Engineer: The target is Photosystem II extrinsic protein V, from bacteria: LELDEKTLTITLNDAGESVTLTSEQATEGQKLFVANCTKCHLQGKTKTNNNVSLGLGDLAKAEPPRDNLLALIDYLEHPTSYDGEDDLSELHPNVSRPDIYPELRNLTEDDVYNVAAYMLVAPRLDERWGGTIYF

The starting nanobody is: QVQLVESGGGSVQAGGSLRLSCAASGYISRFNMMAWFRQAPGKGDERVAVIFTFGDVTNYADSVKGRFTISQDNAKNTVYLQMNSLKPEDTALYYCASIEYRYRGKEIYNWGQGTQVTVSS

The two are predicted to dock like this:
Amino acid sequence: LELDEKTLTITLNDAGESVTLTSEQATEGQKLFVANCTKCHLQGKTKTNNNVSLGLGDLAKAEPPRDNLLALIDYLEHPTSYDGEDDLSELHPNVSRPDIYPELRNLTEDDVYNVAAYMLVAPRLDERWGGTIYF
Amino acid sequence: QVQLVESGGGSVQAGGSLRLSCAASGYISRFNMMAWFRQAPGKGDERVAVIFTFGDVTNYADSVKGRFTISQDNAKNTVYLQMNSLKPEDTALYYCASIEYRYRGKEIYNWGQGTQVTVSS
Repeated sequence: LELDEKTLTITLNDAGESVTLTSEQATEGQKLFVANCTKCHLQGKTKTNNNVSLGLGDLAKAEPPRDNLLALIDYLEHPTSYDGEDDLSELHPNVSRPDIYPELRNLTEDDVYNVAAYMLVAPRLDERWGGTIYF
Repeated sequence: QVQLVESGGGSVQAGGSLRLSCAASGYISRFNMMAWFRQAPGKGDERVAVIFTFGDVTNYADSVKGRFTISQDNAKNTVYLQMNSLKPEDTALYYCASIEYRYRGKEIYNWGQGTQVTVSS
């Protein structure tokens, strides 16, 4: 991916600090997303639940909000239900349970960072990311 | 459980320099932010500097910009605060923190015990 600095600058945390990705990090994140996430999240949708997508609006309305990098990294380590009430570590792929999800056991910290960051870049690249919702 | 221990505090004349170190007892996740805080007598806590090395981010309080520098050596599990051009108002207990983003969106702080810095006129 060859993207400009504005597109590669994403929100780091709840305090509104930012990080800027390299094109290589975004490209690796895209590859990792395709390899590991599109089984359920093709084009930012959620095939197992049509009511909750990876669109920035749906991420922002999660509890806790998941529309920043550290929050997405936390989700990949410790997934929760959309309302934040339930631990999903045995139901959603994650990097903390290699006993259940051996396909993710070899992801490095750089890989986790890059795929999480890509989820914040992808909506800028694809206007249909997360599906088309009028209103 | 990782413990954070500060060192390098002491007394110095105004205009002097000190370098604080914050050593961790073990590995700190690269997803953690590291910060220095201070508490001056009769005042609340102030975050002086923060670093997120993974993303090449540093931020400073306005009161110390240009005089203080935070850095991190991951191979040594150590965070530093270089303090130059010290002023009497920099007198405070300085302590470091590891800041973990965790469950339910809360930042979880792991605090050091602190090292005293006293700047004389």

Analyst: Every structure here is computed, and each substitution's effect is inferred from a predicted interface score, not measured.

Engineer: Numbering sequentially, what does F52L/G55I do to the binder? In CDR2, F52 rests against the target's L12, V19, L70 and Y113, while G55 grazes V19 and Y113.

Analyst: It scores far below the starting design, with no reliable pose. Leucine may underfill that hydrophobic patch, or isoleucine may strain the loop.

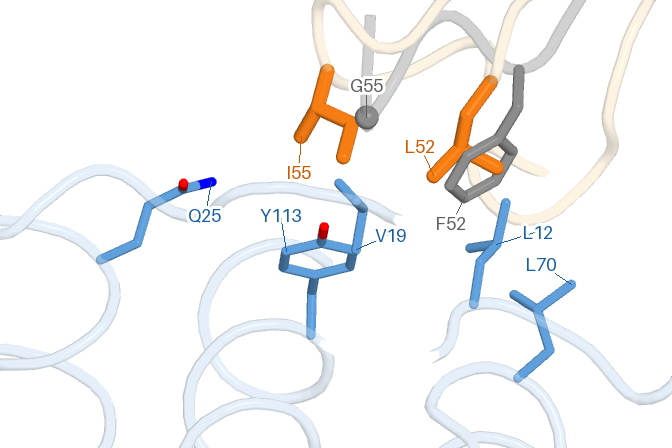
F52L/G55I near target L12, V19, L70 and Y113, with old side chains gray, new ones orange and target residues blue. Only one of the repeated predictions is pictured each time, with dashes for its possible hydrogen bonds; only those that persist from model to model count as bonds in the text.

Engineer: And F52K/V57S? V57, also in CDR2, shares the target's V19 with F52.

Analyst: This variant is far inferior by the score and cannot be placed confidently. Putting a charge and a hydroxyl against nonpolar surface is probably costly.

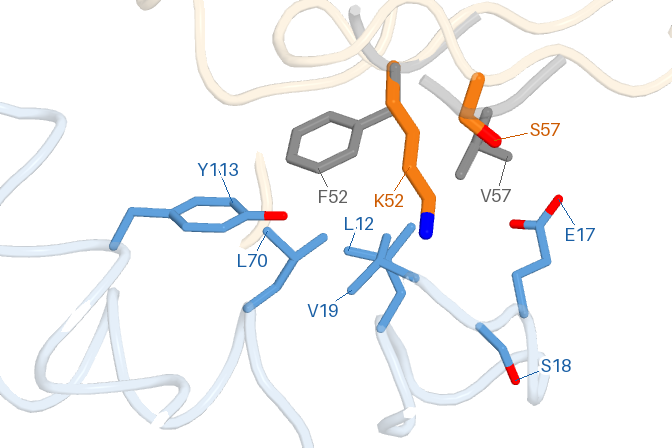
F52K/V57S laid onto the earlier pose, near target L12, V19, L70 and Y113.

Engineer: What about F54V/R104W? F54 in CDR2 lies against the target's E109, D110 and Y113. R104 in CDR3 brushes P64, G84 and E85.

Analyst: The score falls far below the start, and no dependable pose emerges. Valine offers less surface and tryptophan removes a positive charge near acidic residues, so either could contribute.

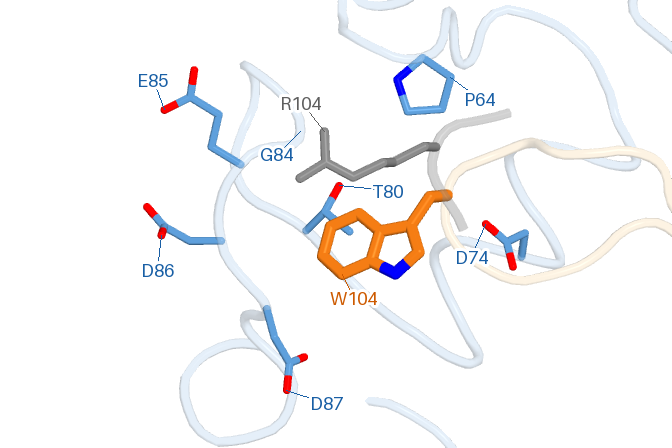
R104W near target P64, G84 and E85.

Engineer: How does F54L/Y101L fare? Alongside F54, it replaces a CDR3 tyrosine that covers the target's helical L70, A71 and D74.

Analyst: It is inferior by the score. L54 keeps only Y113 and L101 only L70. The binder's Y27 gains packing on E109, but its R30 and R47 lose salt bridges to E109 and E17. Leucine may cover the helix less well than a ring.

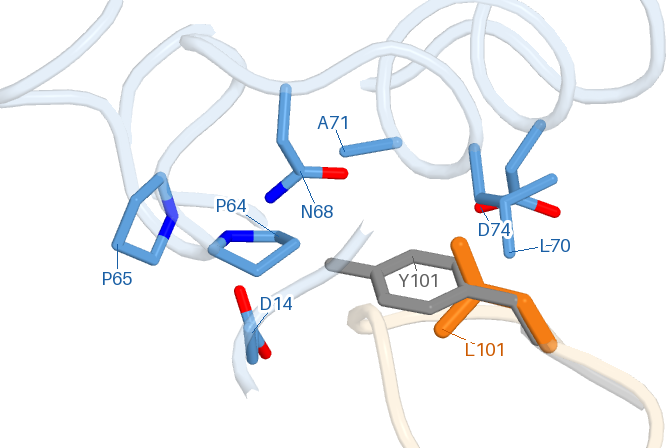
Y101L near target L70, A71 and D74.

Engineer: Take F31M/F54H, which pairs position 54 with CDR1. F31 nestles among the target's I73, E109, V112 and Y113.

Analyst: That scores far below the start, without a credible pose. Flexible methionine and polar histidine may fit around Y113 less well than two phenylalanines, though their effects can't be separated.

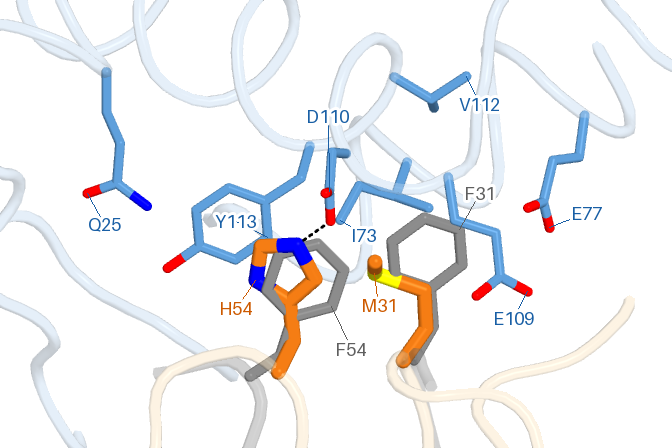
F31M/F54H near target I73, E109, V112 and Y113.

Engineer: What happens with G55I/Y103D? G55 skims V19 and Y113, and Y103 in CDR3 leans on the target's T80.

Analyst: By the score, it is inferior. I55 packs against V19 and Y113, and the binder's M33 and R104 pick up L70 and E85, but D103 has no lasting contact. Aspartate may be unwelcome near the target's acidic residues. A pose survives with I55, hinting that F52L mattered in the first variant.

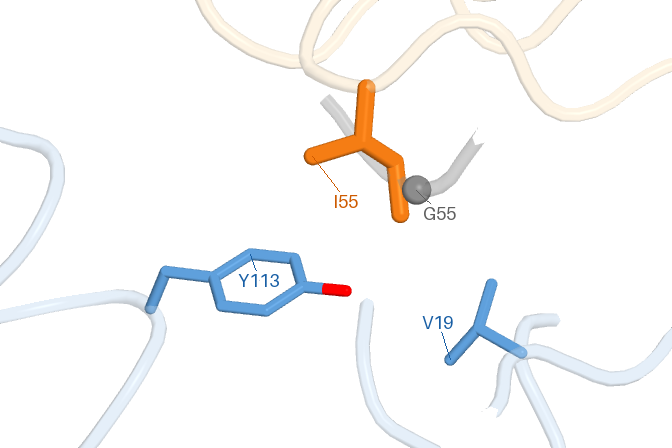
G55I near target V19 and Y113.

Engineer: And Y101L/G105R? Y101 covers L70, A71 and D74, while G105 in CDR3 just reaches the target's D14 and P64.

Analyst: It lands far below the start by the score, with its placement uncertain. Both variants containing L101 do poorly, though here arginine might also crowd a loop position suited to glycine.

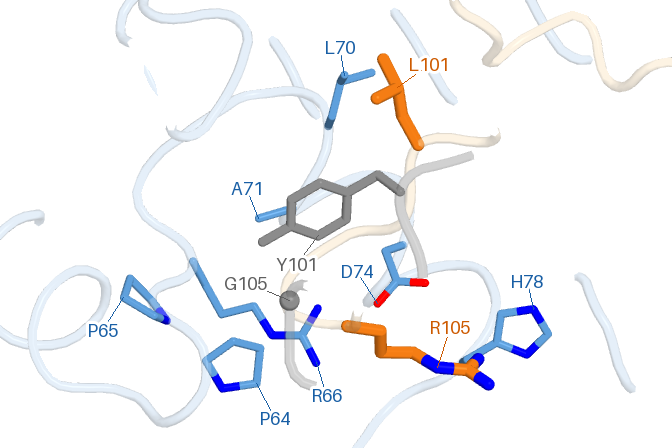
Y101L/G105R laid onto the earlier pose, near target P64, L70, A71 and D74.

Engineer: What of D56N/Y103H? D56 in CDR2 has no persistent target contact, and Y103 rests on T80.

Analyst: This scores above the start and becomes the running best, so both substitutions carry forward. H103 packs against the target's H78, while N56 still makes no regular contact. Histidine may fit better, or shedding a negative charge may suit this acidic surface.

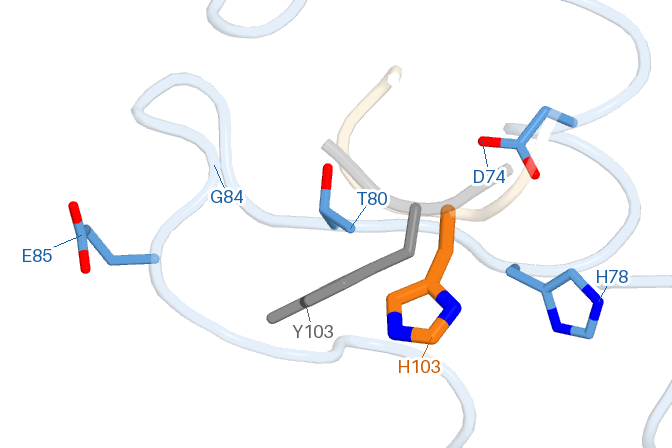
Y103H near target H78 and T80.

Engineer: On that background, how does F54Q/R104T do? F54 touches E109, D110 and Y113, and R104 now hydrogen-bonds to the backbone of the target's G84.

Analyst: It is far inferior to the running best by the score. Q54 keeps Y113 and hydrogen-bonds to D110, and F52 gains contact with V19, but T104 only grazes P64. The new bond may not repay losing nonpolar surface and arginine's reach.

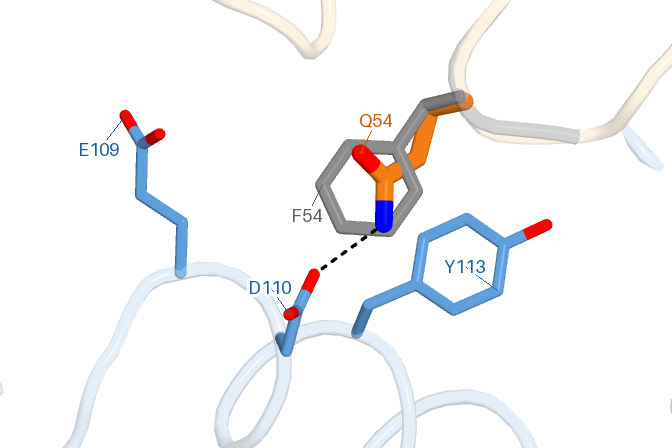
F54Q near target E109, D110 and Y113.

Engineer: Consider F31Y/M33F in CDR1. F31 currently meets I73, E77, E109, V112 and Y113, and M33 touches L12 and L70.

Analyst: The pair scores far below the running best. Y31 hydrogen-bonds to the E109 backbone but loses E77, and F33 keeps methionine's partners. Elsewhere the binder's Y27 and S29 gain E109 contacts, while the R30–E109 and R47–E17 salt bridges and the V57–V19 packing disappear. The added bulk may shift the binder.

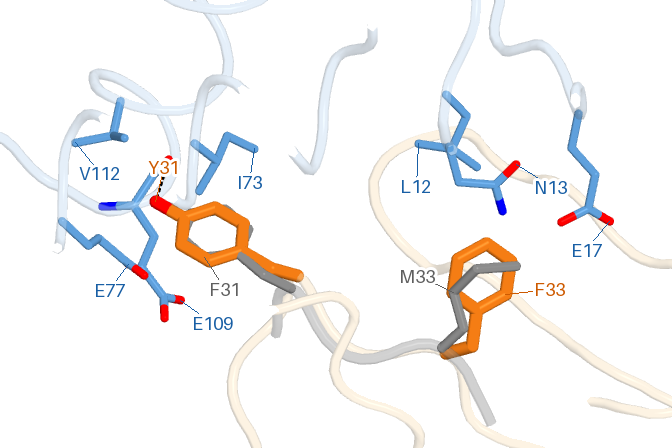
F31Y/M33F near target L12, I73, E77, E109 and V112.

Engineer: What about Y101F/R102Y? Y101 sits on L70, A71 and D74, and its neighbor R102 makes only glancing contact with D74.

Analyst: The score is about level, and the running best stays. F101 retains all three partners and adds P64, while Y102 remains marginal. That suggests the ring at 101 matters more than its hydroxyl.

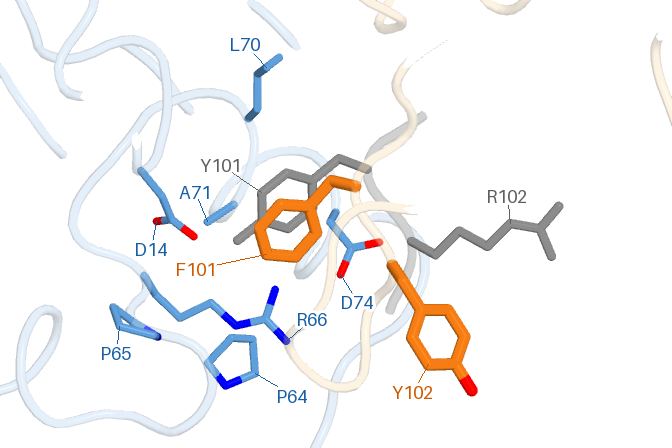
Y101F/R102Y near target P64, L70, A71 and D74.

Engineer: And G55M/H103Q? G55 lightly touches V19 and Y113, and H103 lies against H78.

Analyst: Far inferior by the score, with no trustworthy pose. Position 55 may need glycine's flexibility, or 103 may prefer a ring. Either would also fit G55I/Y103D.

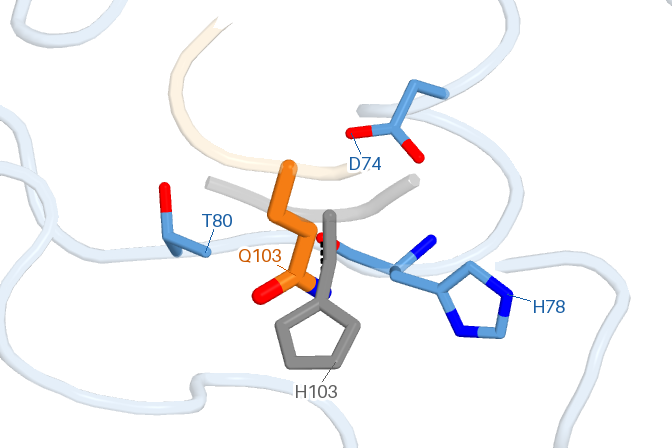
H103Q near target D74, H78 and T80.

Engineer: How about F31L/M33T? These are the CDR1 residues on the I73 and Y113 patch and on L12 and L70, respectively.

Analyst: It scores below the running best. L31 keeps all its partners except E77, but T33 loses steady contact. The binder's Y27, S29 and R30 rearrange around E109, and the R47–E17 salt bridge breaks. The smaller side chains probably leave hydrophobic surface uncovered.

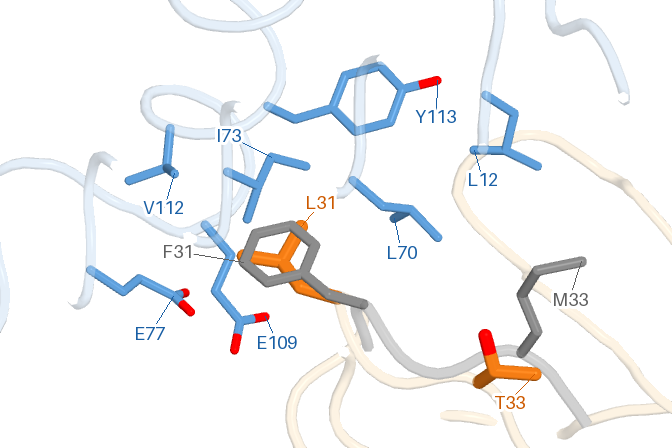
F31L/M33T near target L12, L70, I73, E77 and Y113.

Engineer: What comes of F52I/Y101G? F52 contacts L12, L70 and Y113 here, and Y101 approaches L70 too, along with A71 and D74.

Analyst: Its score is far below the running best, and the pose is unresolved. Removing both rings around L70 plausibly strips away the center of the interface.

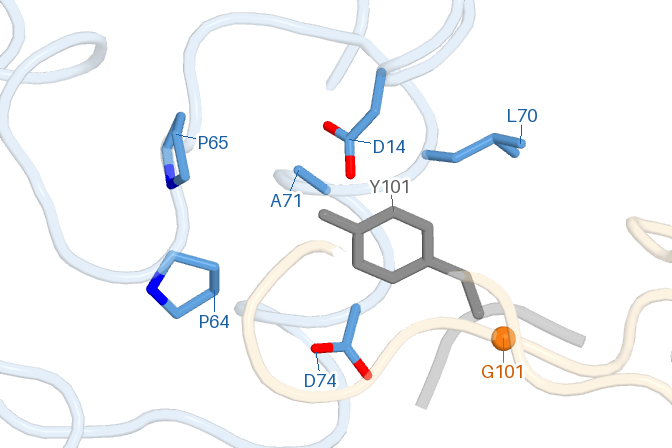
Y101G laid onto the earlier pose, near target L70, A71 and D74.

Engineer: And F54I/R102G? F54 spans E109, D110 and Y113, while R102 hardly reaches D74.

Analyst: This is superior by the score, and both substitutions join the running best. I54 touches only Y113, and G102 has no stable contact. F52 regains V19, while the binder's N59 loses its hydrogen bond to E17. The contacts don't explain the gain, especially as L54 also kept just Y113. Glycine might let CDR3 settle better, but neither substitution appears alone.

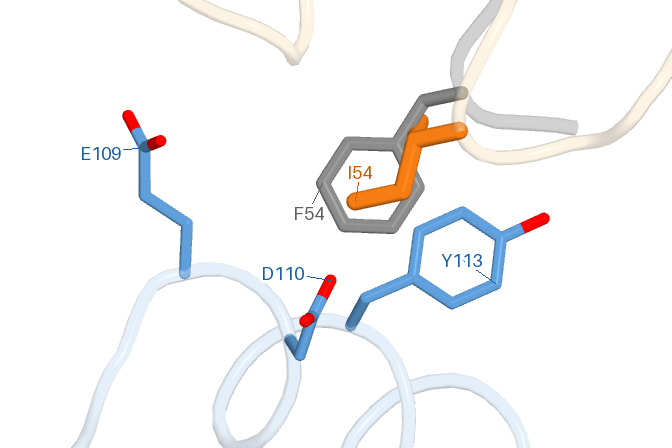
F54I near target E109, D110 and Y113.

Engineer: What does Y27H/N59M do? Y27 in CDR1 hydrogen-bonds to E109, and N59 in CDR2 now only brushes E17.

Analyst: It scores far below the running best. H27 makes no consistent contact, M59 packs against E17, and F52 loses V19. Histidine may be too short to reach E109, and methionine offers a carboxylate little.

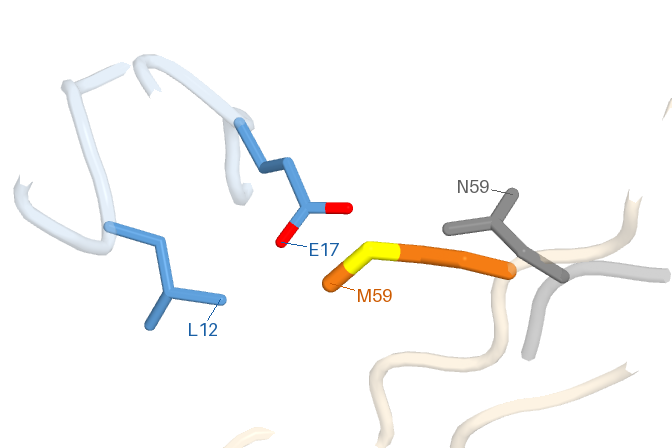
N59M near target L12 and E17.

Engineer: Which design is best overall, and what does this target want?

Analyst: The best carries F54I/D56N/R102G/Y103H and scores far above the start, with a moderately confident predicted interface: QVQLVESGGGSVQAGGSLRLSCAASGYISRFNMMAWFRQAPGKGDERVAVIFTIGNVTNYADSVKGRFTISQDNAKNTVYLQMNSLKPEDTALYYCASIEYGHRGKEIYNWGQGTQVTVSS

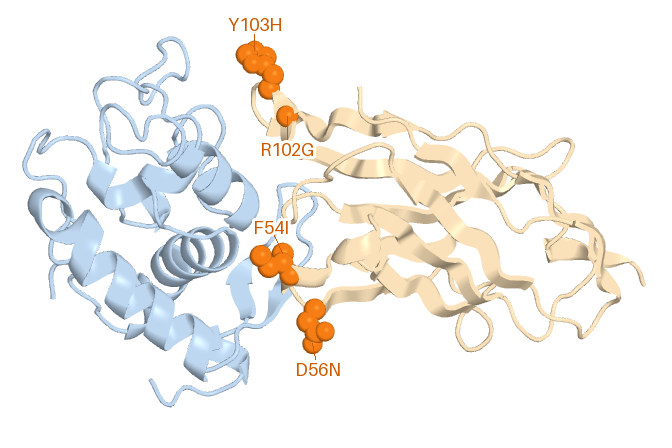
The final complex, with the target pale blue, the binder pale orange and the changed side chains as orange spheres.

Analyst: The predictions favor a hydrophobic center: the binder's F31 against I73, V112 and Y113, F52 against L12, V19, L70 and Y113, and tyrosine or phenylalanine at 101 over L70, A71 and D74. Nonpolar I54 and V57 flank it, on Y113 and V19. Around the edge, they favor partners for the target's acidic residues: Y27 for E109, R30 for D110, framework R47 for E17 and R104 for E85. Position 102 needs no large side chain, and the best design pairs histidine at 103 with a neutral 56.

The predictions disfavor removing the rings at 31, 52 or 101, enlarging G55, putting polar residues at 54 and placing aspartate at 103. Because every variant changes two residues, these preferences for single positions remain inferences.